# Shaping a Nanobody Against a Glyoxalase

The surface this nanobody covers belongs to a glyoxalase from Actinomycetes. Its strands offer valines, an isoleucine, a leucine and aromatic rings, bordered by a polar loop carrying an arginine, an aspartate and a glutamine.

Target sequence: MIQPISYVELNSPDLDATSSFLSAAFGWRPQPFAAPDYLVAAHGDAAGVDTGIMPSRDGQPRAIPVIRVEEMAAAIERVRRHGGTVVVEPFTITGVGQGCYITDPAGLLIGLHAYDAAA

Starting nanobody: EVQLQASGGGFVQPGGSLRLSCAASGSGSLTFPVGWFRQAPGKEREFVSAIDGNKKGKSYYADSVKGRFTISRDNSKNTVYLQMNSLRAEDTATYYCAPAFGFLAADDDDYWGQGTQVTVSS

Predicted starting complex, target first:
Amino acid sequence: MIQPISYVELNSPDLDATSSFLSAAFGWRPQPFAAPDYLVAAHGDAAGVDTGIMPSRDGQPRAIPVIRVEEMAAAIERVRRHGGTVVVEPFTITGVGQGCYITDPAGLLIGLHAYDAAA
Amino acid sequence: EVQLQASGGGFVQPGGSLRLSCAASGSGSLTFPVGWFRQAPGKEREFVSAIDGNKKGKSYYADSVKGRFTISRDNSKNTVYLQMNSLRAEDTATYYCAPAFGFLAADDDDYWGQGTQVTVSS
């Protein structure tokens, strides 16, 4: 079964500038989610993926694709078998499931989400 | 998984130097952006410096440390270094190394670990 990109995280050096631009140019409506400076643009009925917008830790702009996986432990085993590296161990996102960050063998940053059955 | 361990802190006089080490343990290598962050008592954790994960890794610095601190990577030792020169009292803080991206680990004490203390005082 294909495990698709289900979310994207935008790391912005200027959260307000990025949020205002996406709203003005593309009609996004970013809203605080887990913290005042973590915004989510849920696209509702429009095709596409929901997108998080958050401050860049080191001032560098990034877009990190997030793949939805069925089970986090099994996904991590496949990542390791195929030359990937777990960079941030799985963490709980209350009410949603688990998150994780990996790199592929070339160093490409990728997030993983595994959703709880109750979420 | 990769776990990052910060070390090399100490007590130093103003104008002195220290080199911090961020060693990766566990499986994998440092092929991702790594950053140094610091937190002084009563202040928020702040960015200090970062280095990209690729072989030509570009380095970035907070304005307050530009020209005094140098970040580098030694892939053969799976370690990132922070060379701190011309230290000032305001550089006194606990220093942490961590991935220089993502969100949810920012406030998690398990994510940041214990760090390494740098104290600059006469």

Residues are numbered sequentially along each chain, without an antibody numbering scheme. Structures and binding changes alike come from a model's predictions, not from measurement. Each mutant is built on and compared with the best design so far, and its swaps are dropped unless we say they are kept.

## 1. Position 104

If the binder is given leucine 104 to proline, in CDR3, it is predicted to bind better. Leu104 rests against target Phe91, whereas proline only grazes target Arg57. Binder Ala106 now covers Phe91, and binder Phe103 reaches target Ile93 and Tyr101, although a backbone hydrogen bond to target Asn11 is lost. Proline restricts the backbone, so it may help by reshaping the loop. We keep it.

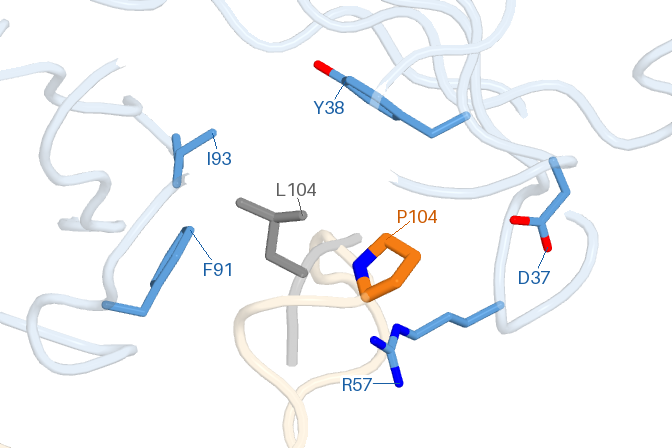
Leucine 104 to proline near target Arg57, Phe91 and Ile93, with the old side chain gray, the new one orange and target residues blue. Dashes in these pictures mark polar contacts in a single prediction; the text follows the consensus of the predictions, so the two can differ.

## 2. Positions 103 and 111

What phenylalanine 103 to methionine and tyrosine 111 to tryptophan do together is reduce predicted binding. Before these CDR3 swaps, Phe103 lies among target Tyr38, Phe91, Ile93 and Tyr101, and Tyr111 meets target Arg57. The mutant cannot be placed reliably, so either the lost ring or the enlarged one could be responsible.

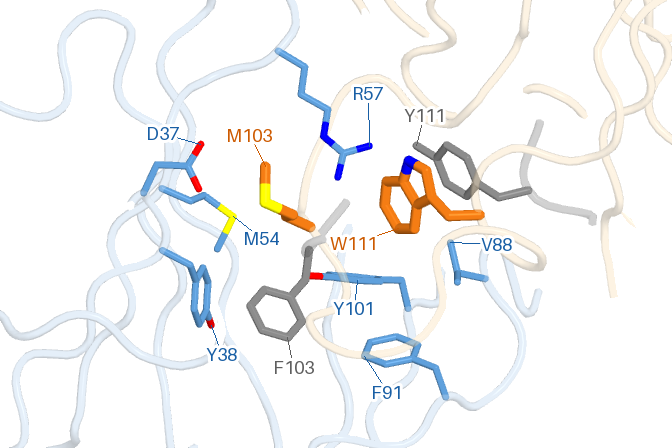
Phenylalanine 103 to methionine and tyrosine 111 to tryptophan, with target Tyr38, Arg57, Phe91 and Tyr101.

## 3. Positions 32 and 102

Computationally, the binder carrying phenylalanine 32 to methionine and glycine 102 to serine binds far better. In CDR1, Met32 inherits the contact with target Val87. In CDR3, glycine offers only a backbone hydrogen bond to target Arg57. Serine bonds through its backbone to target Asn11, touches Met54 and Arg57, and hydrogen-bonds to the backbone of Pro55 and Arg57.

The binder's N-terminus also trades contacts with target Arg80 and Val86 for Gln3's contacts with target Val88 and Glu89. Serine's polar network is a tempting explanation, but neither swap is tested alone. Both are kept.

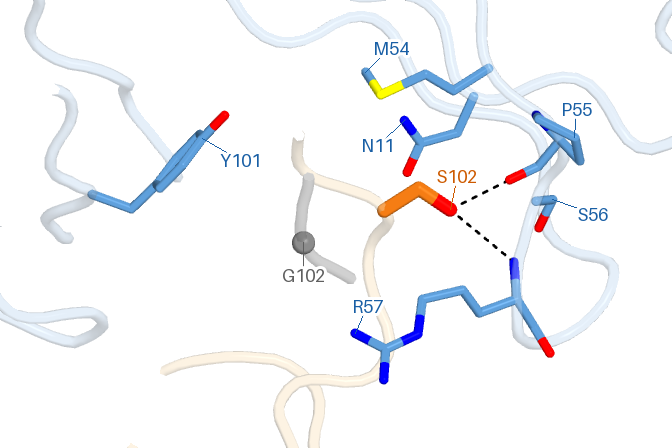
Glycine 102 to serine, with target Asn11, Met54, Pro55 and Arg57.

## 4. Position 101

If the binder is given phenylalanine 101 to isoleucine, it will likely bind far worse. This CDR3 ring nestles among target Arg62, Ile64, Tyr101 and Leu109. With isoleucine, no dependable arrangement emerges. Greasiness alone seems insufficient: a shorter, branched side chain probably cannot fill the space a flat ring does.

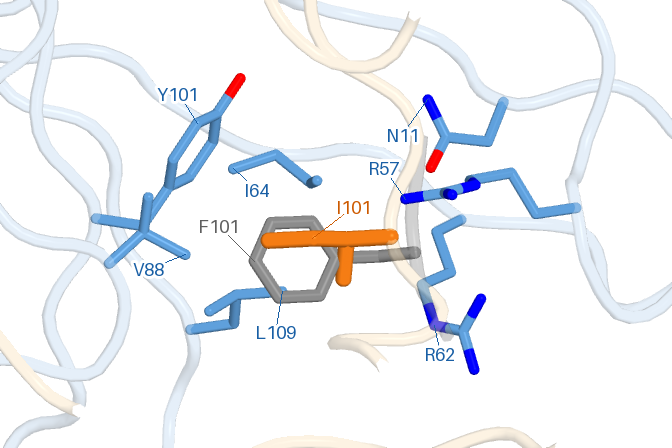
Phenylalanine 101 to isoleucine, with target Arg62, Ile64, Tyr101 and Leu109.

## 5. Position 52

What aspartate 52 to phenylalanine does, in the model, is reduce binding sharply. In CDR2, Asp52 just brushes target Arg62. Phenylalanine instead leans on target Asp58 and Gln60, and binder Gln3 loses its contacts. A bulky, uncharged ring probably suits this polar edge poorly.

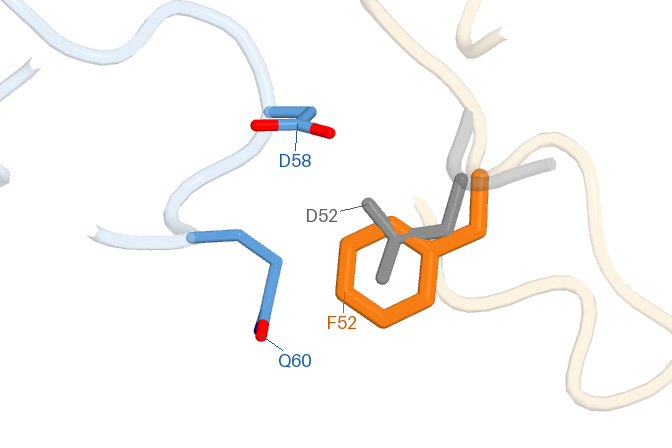
Aspartate 52 to phenylalanine near target Asp58 and Gln60, with the old binder laid onto the new pose.

## 6. Positions 99, 100 and 105

Computationally, the binder carrying proline 99 to tryptophan, alanine 100 to asparagine and alanine 105 to leucine binds far worse. The original CDR3 residues meet target Arg57 and Val88, Asp58, and Phe91, respectively. Every replacement is larger, so crowding is plausible, but the mutant's position is too uncertain to tell.

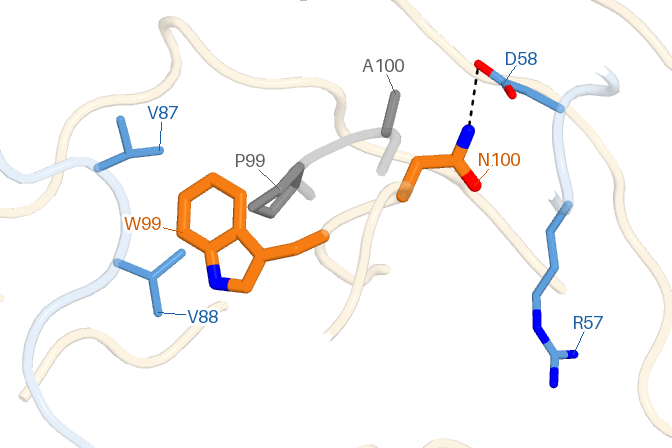
Proline 99 to tryptophan and alanine 100 to asparagine, with target Arg57, Asp58 and Val88.

## 7. Positions 102, 104 and 106

If the binder is given serine 102 to proline, proline 104 to alanine and alanine 106 to leucine, it is expected to bind far worse. The swaps remove Ser102's hydroxyl, the proline against target Tyr38 and Phe91, and the small side chain beside target Arg57. The model finds no convincing fit, and this mutant cannot separate the effects.

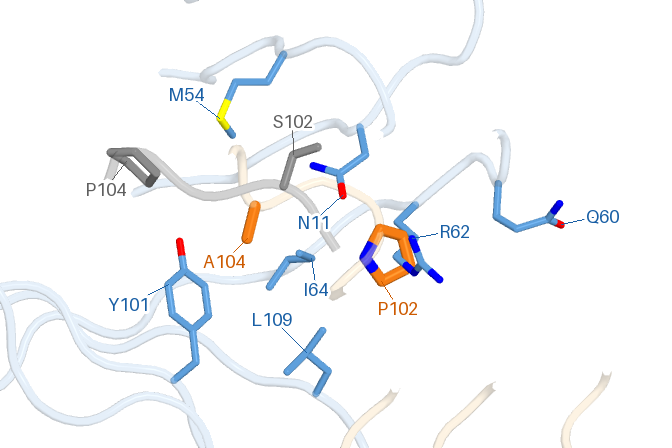
Serine 102 to proline and proline 104 to alanine, laid onto the earlier pose, with target Asn11, Met54 and Arg62.

## 8. Position 102

What serine 102 to proline does by itself is greatly reduce predicted binding. Proline still touches target Asn11, Met54 and Arg57, but serine's hydrogen bonds vanish, the binder shifts, and its Phe101 leaves target Arg62. Proline has neither a backbone NH nor a hydroxyl to donate, which may explain the loss. This swap could suffice to explain the previous mutant.

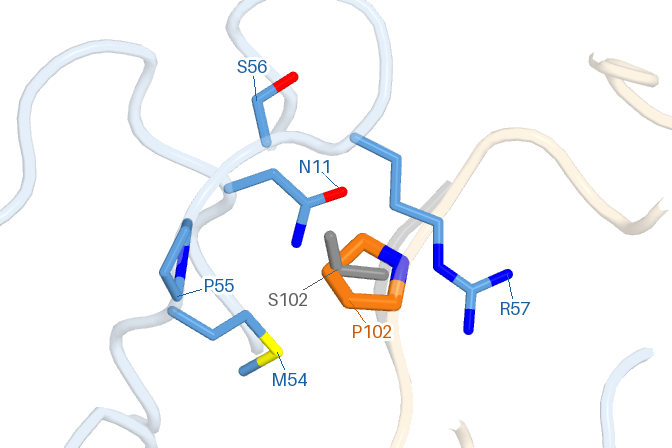
Serine 102 to proline, with target Asn11, Met54, Pro55 and Arg57.

## 9. Position 103

Computationally, the binder carrying phenylalanine 103 to tyrosine binds comparably to the best design so far. Either ring contacts target Val88, Phe91 and Tyr101, while a backbone hydrogen bond to target Arg57 passes from binder Phe101 to Ala106. The hydroxyl seems tolerated but adds no evident benefit, so phenylalanine stays.

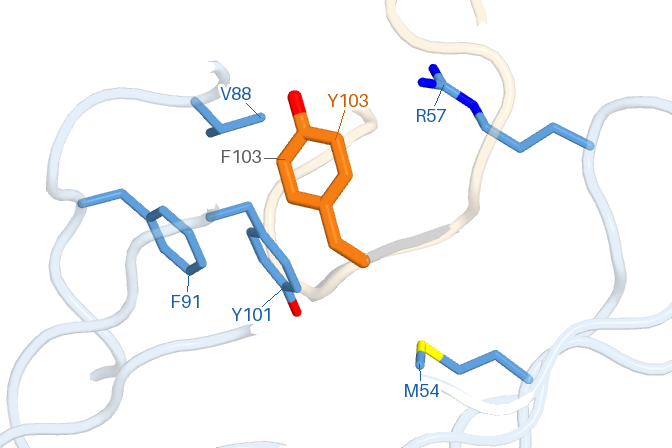
Phenylalanine 103 to tyrosine, with target Val88, Phe91 and Tyr101.

## 10. Positions 28 and 99

If the binder is given glycine 28 to threonine and proline 99 to aspartate, it will likely bind far worse. Gly28, in CDR1, skims target Val86, while Pro99 touches target Val88 and bonds through its backbone to Arg57. The mutant's placement is unresolved. A charge beside valine may be costly, as may losing glycine's flexibility.

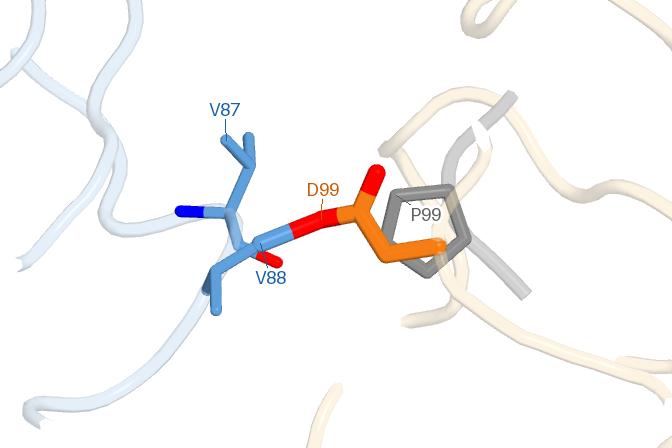
Proline 99 to aspartate, with target Val87 and Val88.

## 11. Position 50

What alanine 50 to leucine does is cut predicted binding steeply. Ala50, in CDR2, sits against target Asp58, and with leucine the model settles on no trustworthy complex. There is probably room for a methyl group here and little more.

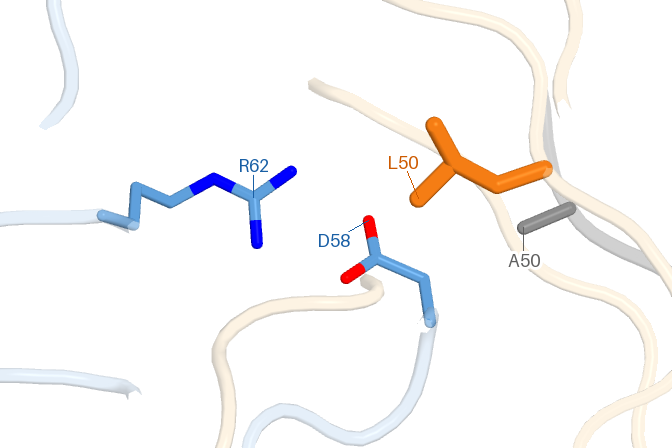
Alanine 50 to leucine, with target Asp58 and Arg62.

## 12. Positions 27 and 102

Computationally, the binder carrying serine 27 to isoleucine and serine 102 to arginine binds worse. In CDR1, Ser27 scarcely reaches target Arg80, whereas isoleucine contacts Arg80 and Glu89. Arg102 retains the backbone bond to target Asn11 and gains a salt bridge with Asp37, but loses serine's bonds to the Pro55 and Arg57 backbone. That loss may matter, as may placing isoleucine among charges. Extra contacts do not guarantee a better prediction.

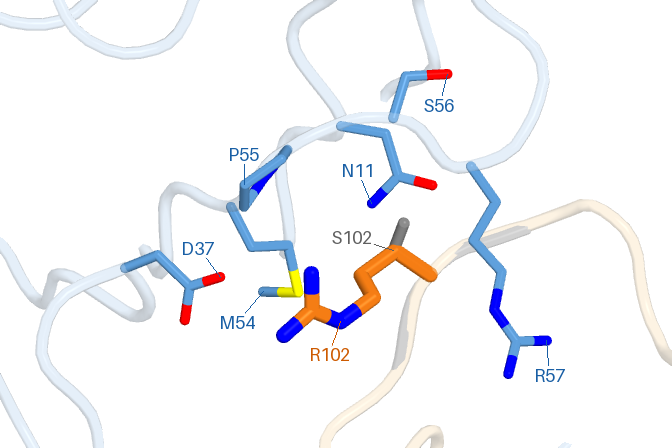
Serine 102 to arginine, with target Asn11, Asp37, Pro55 and Arg57.

## 13. Positions 31, 33 and 101

If the binder is given threonine 31 to glutamine, proline 33 to asparagine and phenylalanine 101 to leucine, it is predicted to bind far worse. In CDR1, Thr31 hydrogen-bonds to target Thr103 and Pro33 lies against target Arg62. The new contacts cannot be read reliably. Losing the Phe101 ring is a suspect, given the isoleucine result, but the CDR1 swaps may contribute.

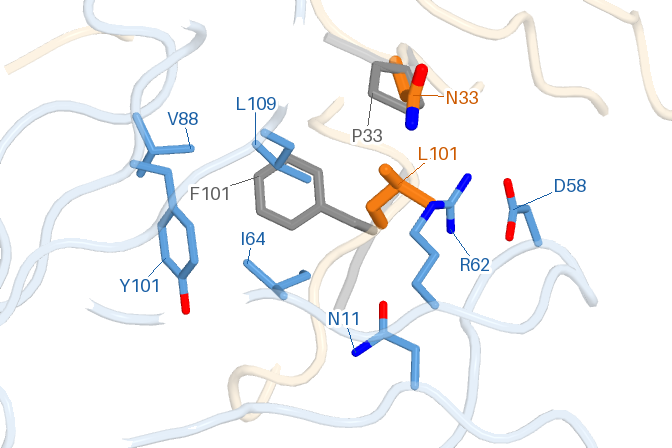
Phenylalanine 101 to leucine and proline 33 to asparagine, laid onto the earlier pose, with target Arg62, Ile64, Tyr101 and Leu109.

## 14. Positions 52, 102 and 103

What aspartate 52 to glutamate, serine 102 to glutamine and phenylalanine 103 to tyrosine do together is boost predicted binding. Glutamate, one carbon longer, turns a marginal contact with target Arg62 into a salt bridge. Gln102 preserves hydrogen bonds to target Asn11 and the Pro55 backbone, loses the one to Arg57, and now rests against Pro55. Tyr103 retains its neighbors. Since tyrosine alone changes little, the gain plausibly involves Glu52, Gln102 or both. We keep all three.

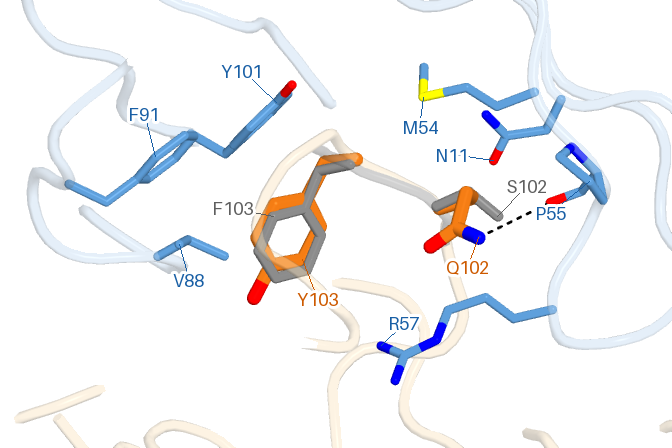
Serine 102 to glutamine and phenylalanine 103 to tyrosine, with target Asn11, Pro55, Phe91 and Tyr101.

## 15. Position 52

Computationally, the binder carrying glutamate 52 to arginine binds far worse. The salt bridge with target Arg62 disappears, and arginine instead hydrogen-bonds to the backbone of target Asp58 and Gly59. Binder Pro33 loses target Arg62, and binder Phe101 loses target Ile64. Together with the phenylalanine result, this suggests that position 52 needs an acid.

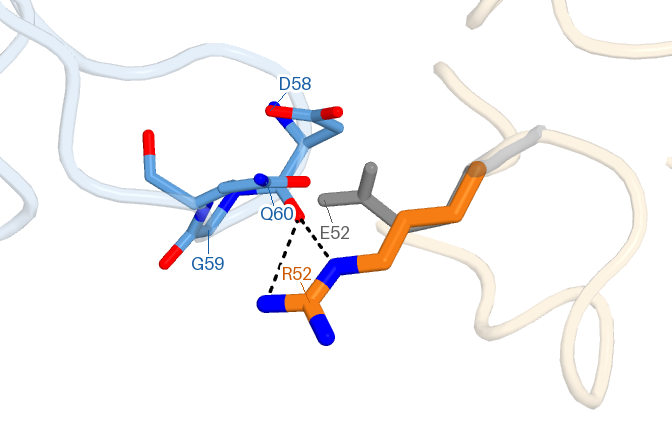
Glutamate 52 to arginine near target Asp58, Gly59 and Gln60, with the old binder laid onto the new pose.

## 16. Positions 52, 99 and 103

If the binder is given glutamate 52 to arginine, proline 99 to serine and tyrosine 103 to valine, it will likely bind far worse. It gives up the acid facing target Arg62, the proline bonded to Arg57 and the ring against Phe91, and no credible binding mode appears. Arg52 is already damaging alone, so we learn little about the other swaps.

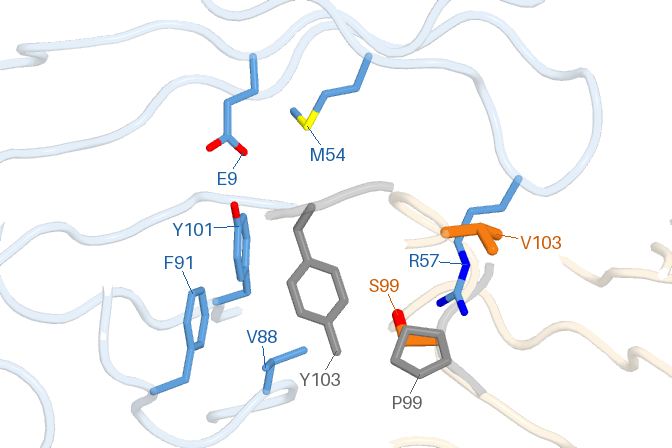
Tyrosine 103 to valine and proline 99 to serine, laid onto the earlier pose, with target Arg57, Val88, Phe91 and Tyr101.

## What the target wants

Mutant 14 is the best overall, carrying Met32, Glu52, Gln102, Tyr103 and Pro104. It is predicted to bind far better than the starting nanobody, with moderate confidence in the modelled interface.

Final nanobody: EVQLQASGGGFVQPGGSLRLSCAASGSGSLTMPVGWFRQAPGKEREFVSAIEGNKKGKSYYADSVKGRFTISRDNSKNTVYLQMNSLRAEDTATYYCAPAFQYPAADDDDYWGQGTQVTVSS

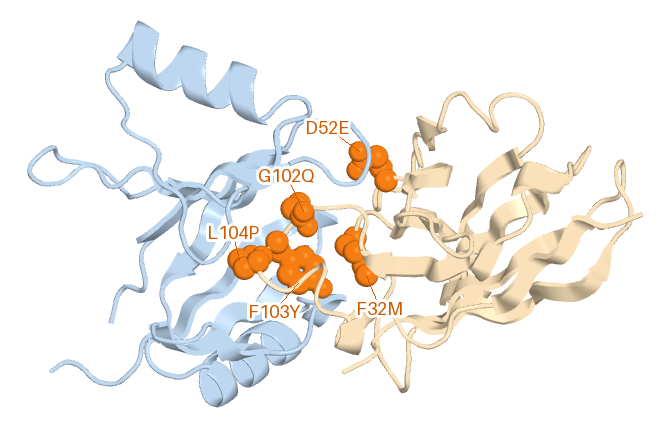
The final complex, with the target pale blue, the binder pale orange and side chains that differ from the start as orange spheres.

The predictions favor an interface carried largely by CDR3. Binder position 101 wants phenylalanine against target Arg62, Ile64, Tyr101 and Leu109, and position 103 takes phenylalanine or tyrosine beside target Val88 and Phe91. Between them, position 102 suits serine or glutamine, neutral donors that reach the target's Pro55 backbone. Proline is favored over leucine at 104. In CDR2, the predictions favor a small residue at 50, against target Asp58, and an acid at 52, facing target Arg62.

They argue against isoleucine at 101, proline at 102, leucine at 50, and phenylalanine or arginine at 52. Keeping Pro99 also looks prudent, although it is only ever replaced alongside other swaps.